# Nanobody replacements on a helical face of a bacterial VapC ribonuclease

## The surface and the starting nanobody

The binder covered a face of the target, the bacterial ribonuclease VapC, built mainly from helices and the loops beside them. Greasy side chains form much of this face, with lysines and a glutamate among them. The structures and the binding effects all came from a prediction model; they are reasonable estimates, not measurements.

Target sequence: MEFTRMNVTALLDTGFLLAVLNADDKWHTACVKALLAEPKPILPDVVLPELAYMILRKGNHKILLSFLSSILNGELKIEKSTDEDLARTAEILEKYADSRIDFVDCVIAAMAERLNIQRIMTIDHRHFRLFQPKHCSYFVIIP

Starting nanobody sequence: QVQLQESGGGLVQPGGSLRLSCAASGTTFLRLSMGWYRQAPGKERELVASIGFRGSTKYAESVEGRFTISRDNVKNTLYLQMNSLKPEDTAMYYCRDDEYDSWGQGTQVTVSS

Computed backbone of the complex, before any changes:
């Protein structure tokens, strides 16, 4: 139990990584500290397009290139979404239709269920507290 | 303005060792990738070693097995342990921060008998 995937891995979301990659973000210090302390942070593939869009709109080309290099050098592991994740995402979107929950957050929740991951690295704590995951009582929000 | 400061260079005999340090300012932000480069007189600056924020490393073939790059993310400091030094390692050694394209002033390493 102590060393299950639920206790030692975490899924990254876009807002968390934006805070890590922007020294002026009010969450920067907290998110950097949390990322460096996290044993096995995992990057959902659906996060990357959203992250890249946001970085490039700020003109931060070199930061994106360095981030991609970090992934290619094995510093962050990408987890690919599956057809199973998409099917589950559709269910989550329907269940929470009135809450206007983001598509990427729904995919992250579906992926967490498939991989038995409880820990989510996000600065948007309210959305992940709304989810009723199938695999655990609640998501653990980091920081 | 220079945010990277190298130290630890000097004169050493062949077969000797040196440890280079690079203090990086900018205190709280994450530096995703850092590296050591060197430039010998009349030659282009070349990569010696690089290290990612979670510890992945890359080495030039000429130094692999002899040099070890490391970093301390708490102290925001980059290191290069250089063992079994050869005259061919003589160069000015520079610290570099990839995402901010920052270079230090350099520290001279001279390997001669």
């Amino acid at each position: 139990m102590e060393f299950t995937r639920m206790n030692v891995t975490a899924l990254l979301d876009t807002g968390f990584l934006l805070a890590v990659l922007n020294a002026d973000d009010k969450w920067h210090t907290a998110c950097v500290k949390a990322l460096l302390a996290e044993p096995k942070p995992i990057l959902p593939d659906v996060v990357l397009p959203e992250l890249a869009y946001m970085i490039l709109r700020k003109g931060n080309h070199k930061i994106l290139l360095s981030f991609l290099s970090s992934i290619l050098n094995g510093e962050l592991k990408i987890e690919k979404s599956t057809d199973e994740d998409l099917a589950r995402t559709a269910e989550i979107l329907e269940k929470y239709a009135d809450s206007r929950i983001d598509f990427v957050d729904c995919v992250i929740a579906a992926m967490a269920e498939r991989l038995n991951i409880q820990r989510i690295m996000t600065i948007d704590h309210r959305h992940f507290r709304l989810f009723q995951p199938k695999h655990c009582s609640y998501f653990v929000i980091i920081p | 303005q220079v945010q990277l400061q190298e130290s630890g260079g000097g004169l050493v005999q062949p077969g000797g060792s040196l440890r280079l340090s690079c203090a990086a300012s900018g205190t709280t932000f994450l530096r995703l990738s850092m590296g050591w480069y060197r430039q010998a007189p009349g030659k282009e600056r070349e990569l010696v070693a690089s290290i990612g924020f979670r510890g992945s490393t890359k080495y030039a073939e000429s130094v692999e097995g002899r040099f070890t790059i490391s970093r301390d993310n708490v102290k925001n400091t980059l290191y290069l342990q250089m063992n079994s030094l050869k005259p061919e390692d003589t160069a000015m050694y520079y610290c570099r921060d990839d995402e901010y394209d920052s270079w230090g002033q350099g520290t001279q390493v001279t390997v001669s008998s």

Residues are numbered sequentially along each chain. In the starting nanobody, CDR1 placed Phe29, Leu30 and Leu32 against the target's Ala23, Val32, Leu21, Ser66 and Phe67. CDR2 lay near the target's Leu35, Glu75 and Leu76. In CDR3, Glu99 touched Ile63 and Ser66, and Asp101 formed a salt bridge with Lys62.

## Leucine 30 to valine, arginine 54 to tyrosine

Leu30, in CDR1, rested on the target's Val32. Arg54, in CDR2, hydrogen-bonded through its side chain to the backbones of Leu35, Glu38, Pro39 and Glu75, and also touched Pro41. With both replacements, computed binding went up, and the mutant became the working design. Tyr54 now lay against Ser70, Glu75 and Leu76, while Val30 packed on Leu21 and shared a backbone hydrogen bond with it. An aromatic ring may suit this partly greasy patch better than a charged chain, but the whole pose shifted, so neither replacement can be credited alone.

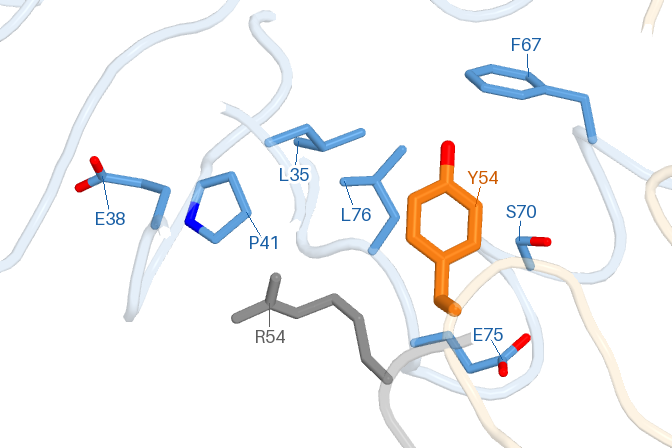
Close-up of arginine 54 to tyrosine, with the old side chain gray, the new one orange, and the target's Leu35, Glu38, Pro41, Phe67, Ser70, Glu75 and Leu76 blue. In every panel, a dashed line is a polar contact in that particular model; a bond that most other predictions lack is treated as absent in the text.

## Tyrosine 54 to arginine, glutamate 99 to alanine

This mutant restored arginine at 54 and also shortened Glu99, a CDR3 residue that touched the target's Lys62, Ile63 and Ser66 and hydrogen-bonded to Asn60 and Ser66. Predicted binding was reduced, and the working design stayed as it was. Arg54 recovered its hydrogen bonds to the backbones of Leu35, Glu38 and Glu75, but Ala99 only grazed Lys62 and Ile63. Alanine has neither the charge nor the polar group of glutamate, a likely part of the loss.

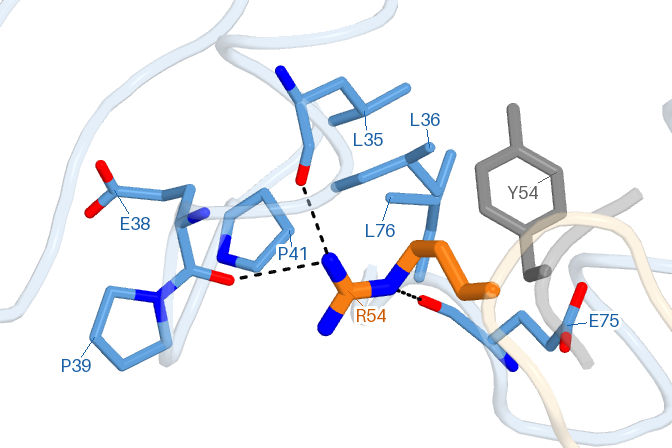
Close-up of tyrosine 54 to arginine, with the target's Leu35, Leu36, Glu38, Pro39, Pro41, Glu75 and Leu76.

## Phenylalanine 29 to tryptophan, tyrosine 54 to tryptophan, glycine 55 to methionine

Phe29 sat among the target's Leu21, Asn22, Ile55, Lys58, Gly59 and Ile63. Tyr54 covered Ser70, Glu75 and Leu76, and Gly55 offered only a backbone hydrogen bond to Glu75. The triple mutant was more likely to bind, by the model, and was carried forward. Trp29 added contact with Leu18 and a side-chain hydrogen bond to the backbone of Lys58; Trp54 added Phe67; Met55 made only slight contact. Larger aromatic surfaces plausibly helped, though the three effects were not separated.

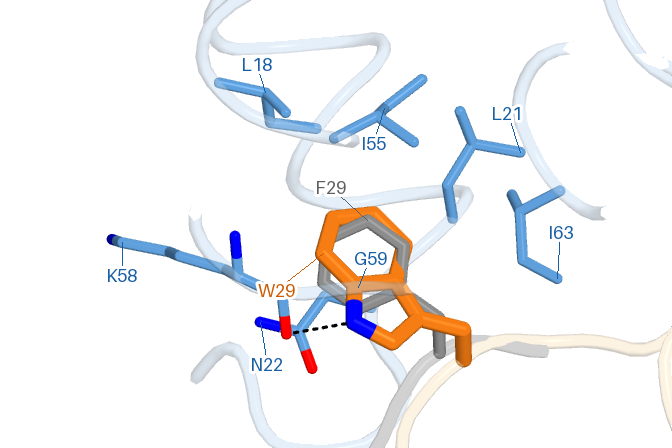
Close-up of phenylalanine 29 to tryptophan, with the target's Leu18, Leu21, Asn22, Ile55, Lys58, Gly59 and Ile63.

## Threonine 27 to tyrosine, tryptophan 54 to leucine

Thr27, in CDR1, made only marginal contact with the target's Ala23, whereas Trp54 spanned Phe67, Ser70, Glu75 and Leu76. The pair was predicted to destabilize the complex, so the working design was retained. Tyr27 did settle on Ala23. Leu54 reached Leu35, Glu75 and Leu76 but gave up Phe67 and Ser70, which suggests that a greasy side chain without an aromatic ring covers less of this patch.

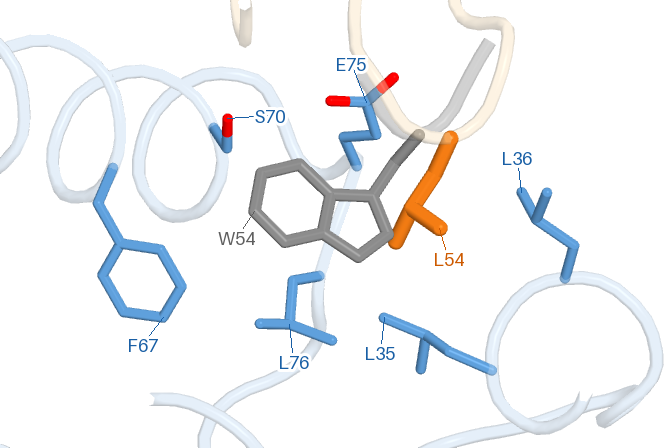
Close-up of tryptophan 54 to leucine, with the target's Leu35, Leu36, Phe67, Ser70, Glu75 and Leu76.

## Tryptophan 29 to phenylalanine, glutamate 99 to aspartate

Trp29 packed against seven target residues, from Leu18 to Ile63, and hydrogen-bonded to the backbone of Lys58. Glu99 touched Lys62, Ile63 and Ser66, with a hydrogen bond to Ser66. Computed binding went down, and neither replacement was kept. Phe29 lost Leu18, Gly59 and the hydrogen bond. Asp99 held on to Ser66 through its hydrogen bond but no longer packed on Lys62, perhaps because its side chain is shorter. The two losses could not be told apart.

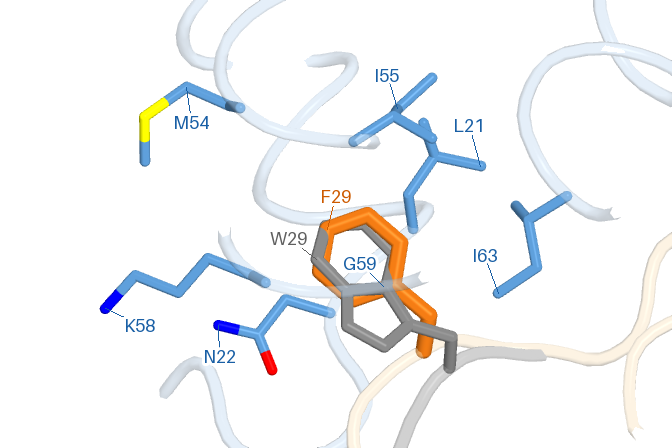
Close-up of tryptophan 29 to phenylalanine, with the target's Leu21, Asn22, Met54, Ile55, Lys58, Gly59 and Ile63.

## Aspartate 98 to serine, aspartate 101 to glycine

Both CDR3 aspartates lay at the edge of the interface, each making slight contact with the target's Lys62. The double mutant was less likely to bind, by the model, leaving the working design unchanged. Neither new residue held steady contact, and Trp29 lost its hydrogen bond to Lys58. Removing two negative charges near a lysine may have cost some attraction.

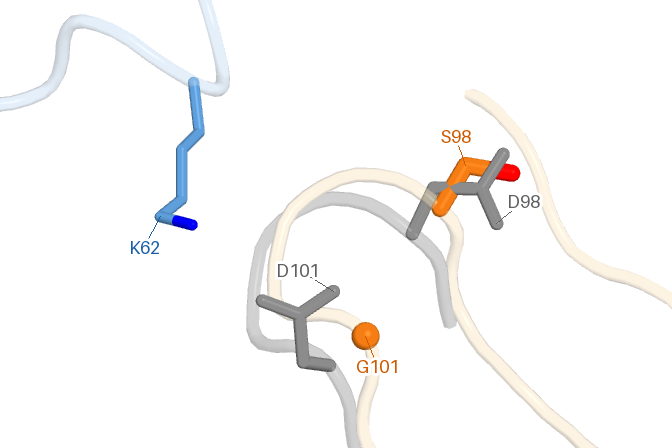
Close-up of aspartate 101 to glycine and aspartate 98 to serine, with the target's Lys62.

## Threonine 28 to leucine, tyrosine 100 to threonine, aspartate 101 to glutamate

Thr28, in CDR1, hydrogen-bonded to the target's Asp24 and, backbone to backbone, to Ala23. Tyr100 lightly touched Asn60 and Ile63, and Asp101 lightly touched Lys62. Predicted binding was greatly reduced, and the mutant was dropped. The model could not place it on the target with confidence, so there were no reliable new contacts from which to explain the fall.

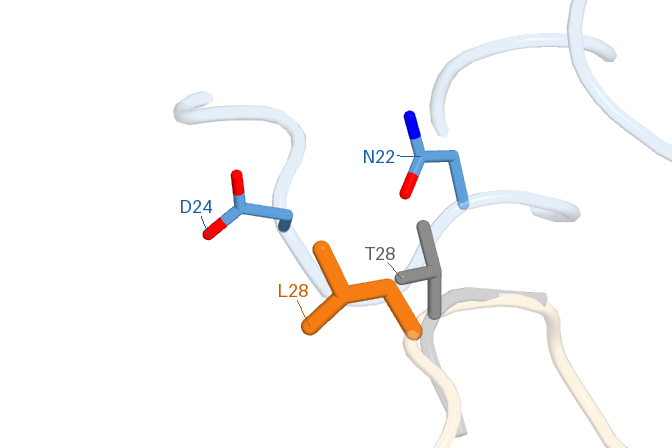
Close-up of threonine 28 to leucine, with the target's Asn22 and Asp24.

## Tryptophan 29 to phenylalanine, tryptophan 54 to arginine, glutamate 99 to alanine

Here both tryptophans, with their broad contacts, and Glu99, with its hydrogen bond to the target's Ser66, were replaced together. The mutant was predicted to destabilize the complex severely, and the working design stood. Arg54 again hydrogen-bonded to the backbones of Leu35, Glu38, Pro39 and Glu75. Phe29, however, only brushed Ala23 and His28, and Ala99 made slight contacts. The new polar bonds apparently did not repay the lost packing and charge.

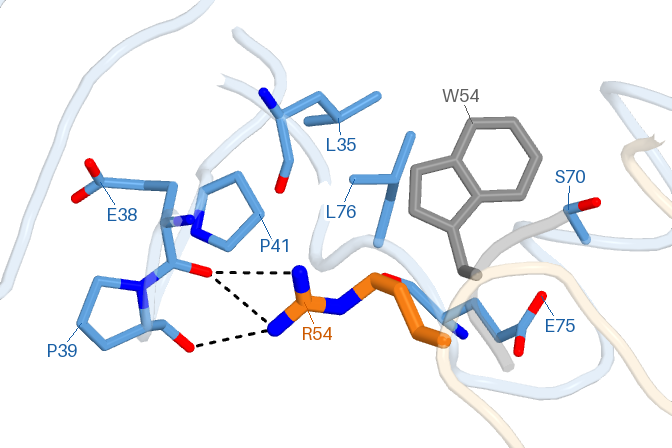
Close-up of tryptophan 54 to arginine, with the target's Leu35, Glu38, Pro39, Pro41, Ser70, Glu75 and Leu76.

## Threonine 28 to lysine, leucine 32 to isoleucine, serine 56 to proline

Thr28 had its hydrogen bonds to the target's Ala23 and Asp24; Leu32 packed on Ile63, Ser66 and Phe67; Ser56, in CDR2, bonded to Glu75 through its backbone. Computed binding fell sharply, and none of the three was adopted. Lys28 barely met Leu21 and Ala23, Ile32 lost Ile63, and Pro56 had no steady contact. Proline's rigid ring may have disturbed the link to Glu75, but the effects remained tangled.

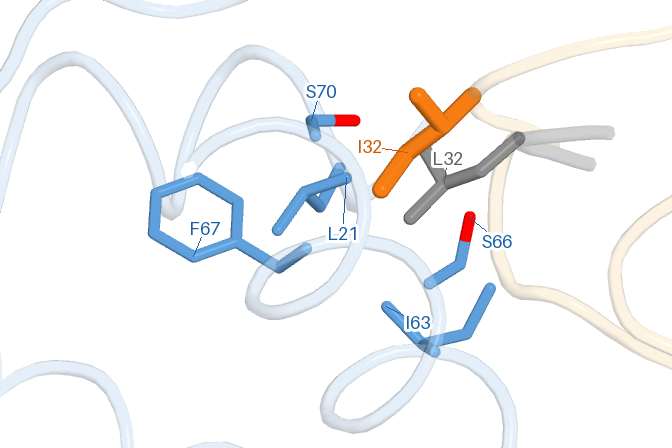
Close-up of leucine 32 to isoleucine, with the target's Leu21, Ile63, Ser66, Phe67 and Ser70.

## Phenylalanine 53 to isoleucine, methionine 55 to valine

In CDR2, Phe53 packed on the target's Val20, while Met55 barely reached Leu36 and Glu75. By the model, this mutant was far less likely to bind, and the working design went on unaltered. No trustworthy placement emerged. The modest old contacts do not account for so large a drop.

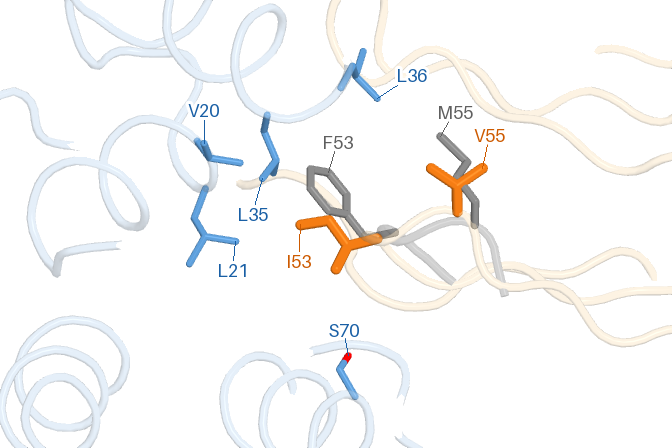
Close-up of phenylalanine 53 to isoleucine and methionine 55 to valine, with the target's Val20, Leu21, Leu35, Leu36 and Ser70.

## Threonine 28 to isoleucine, leucine 32 to isoleucine, glutamate 99 to asparagine

The old residues were Thr28, bonded to the target's Ala23 and Asp24; Leu32, on Ile63, Ser66 and Phe67; and Glu99, on Lys62, Ile63 and Ser66. Predicted binding was reduced, and the mutant was set aside. Ile28 lost the hydrogen bond to Asp24, while Ile32 kept its contacts and added Leu21. Asn99 formed hydrogen bonds to Asn60, Ser66 and the backbone of Lys62, yet it carries no charge to attract that lysine, one possible reason for the decline.

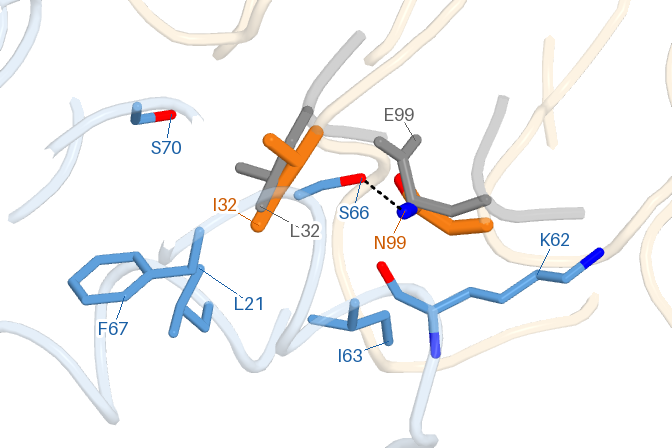
Close-up of glutamate 99 to asparagine and leucine 32 to isoleucine, with the target's Leu21, Lys62, Ile63, Ser66, Phe67 and Ser70.

## Phenylalanine 53 to glutamine, serine 56 to arginine, tyrosine 100 to alanine

Phe53 lay on the target's Val20, Ser56 held Glu75 by a backbone hydrogen bond, and Tyr100 lightly touched Asn60 and Ile63. The triple mutant was predicted to destabilize the complex strongly, so the working design persisted. Once more the model gave no dependable pose, and the contacts cannot show which replacement mattered.

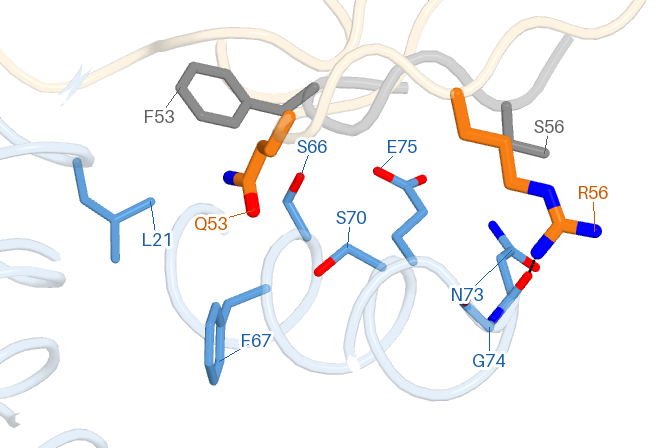
Close-up of phenylalanine 53 to glutamine and serine 56 to arginine, with the target's Leu21, Ser66, Phe67, Ser70, Asn73, Gly74 and Glu75.

## Threonine 28 to lysine, serine 56 to asparagine, aspartate 101 to leucine

Thr28 bonded to the target's Ala23 and Asp24, Ser56 to Glu75, and Asp101 grazed Lys62. Computed binding went down, and the working design was left in place. Lys28 gained a salt bridge with Asp24, and Asn56 hydrogen-bonded to Glu75. Leu101, however, found no steady contact, and Trp29 lost Leu18, Gly59 and its bond to Lys58. Losing the negative charge at 101 may have contributed.

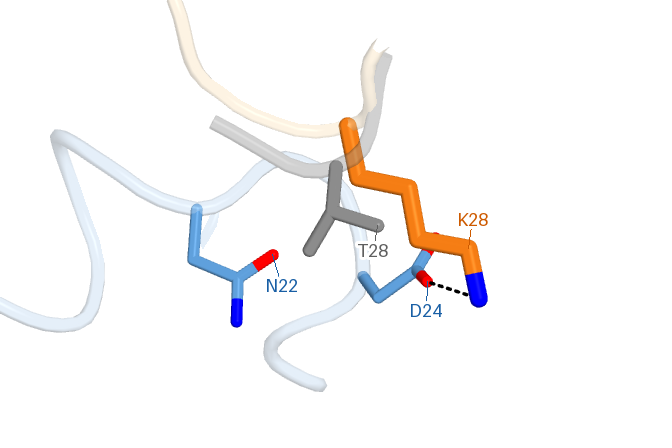
Close-up of threonine 28 to lysine, with the target's Asn22 and Asp24.

## Threonine 28 to serine, tryptophan 29 to histidine

Thr28 kept its bonds to the target's Ala23 and Asp24, beside Trp29 with its wide greasy contacts. For this pair predicted binding dropped steeply, and the working design was not changed. Ser28 still packed on Asp24, but His29 barely touched Leu21 and Ala23. Histidine is smaller and more polar than tryptophan, a poor match for greasy surroundings.

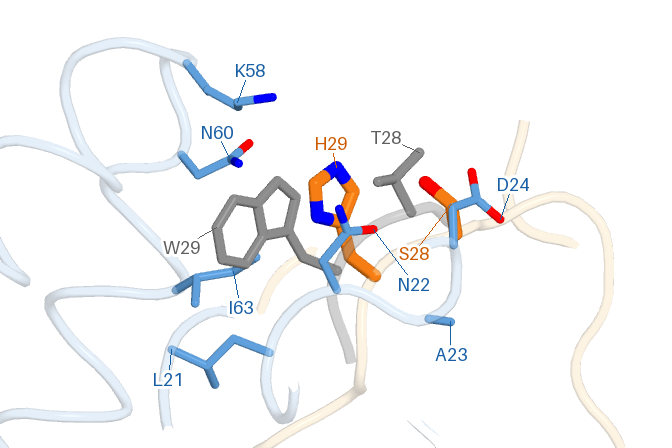
Close-up of tryptophan 29 to histidine and threonine 28 to serine, with the target's Leu21, Asn22, Ala23, Asp24, Lys58, Asn60 and Ile63.

## Threonine 28 to tyrosine, tryptophan 29 to phenylalanine

Thr28 hydrogen-bonded to the target's Ala23 and Asp24, and Trp29 packed from Leu18 to Ile63. Predicted binding was improved, and this mutant became the working design. Tyr28 packed on Asn22 and Lys58 and hydrogen-bonded to Asn22. Phe29 covered Leu18, Leu21, Met54, Ile55, Lys58 and Gly59. Tyrosine's larger, partly polar side chain may have made up for the smaller ring next door, but the pair was tested only together.

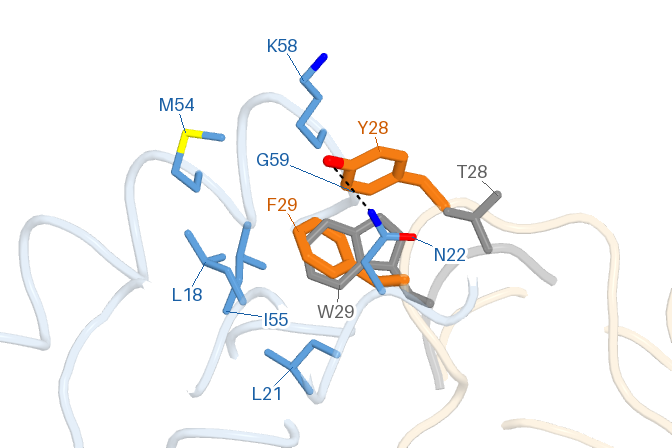
Close-up of tryptophan 29 to phenylalanine and threonine 28 to tyrosine, with the target's Leu18, Leu21, Asn22, Met54, Ile55, Lys58 and Gly59.

## The overall best design

The last mutant was the best overall, with computed binding far above that of the starting nanobody. It differed from the start by Tyr28, Val30, Trp54 and Met55; position 29 had returned to phenylalanine.

Final nanobody sequence: QVQLQESGGGLVQPGGSLRLSCAASGTYFVRLSMGWYRQAPGKERELVASIGFWMSTKYAESVEGRFTISRDNVKNTLYLQMNSLKPEDTAMYYCRDDEYDSWGQGTQVTVSS

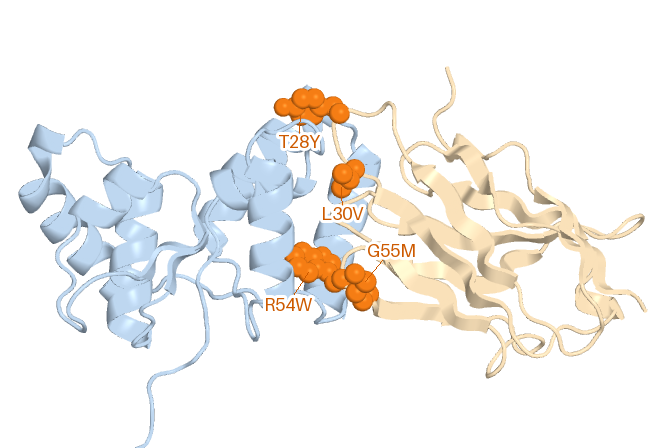
The whole final complex, with the target pale blue, the binder pale orange, and the side chains that differ from the start shown as orange spheres.

## What this target wants from a binder

The predictions favor an aromatic pair at 28 and 29. Phenylalanine at 29 fared well beside Tyr28 but poorly in the mutants that kept Thr28, though other replacements were present there; histidine fared badly. At 54, they favor a broad aromatic side chain, above all tryptophan, over Ser70, Glu75 and Leu76 of the target. Arginine and leucine came with weaker predicted binding, despite arginine's many hydrogen bonds.

Glutamate at 99 is the favored partner for the target's Lys62 and Ser66: aspartate, asparagine and alanine all appeared in weaker mutants, never alone. Keeping Phe53, Leu32, Ser56, Tyr100 and Asp101 also looks prudent, since every mutant that changed one of them lost predicted binding, though always in combination. What to avoid, on this evidence, is trading aromatic cover for small or polar side chains at 29 and 54, or giving up negative charge near Lys62.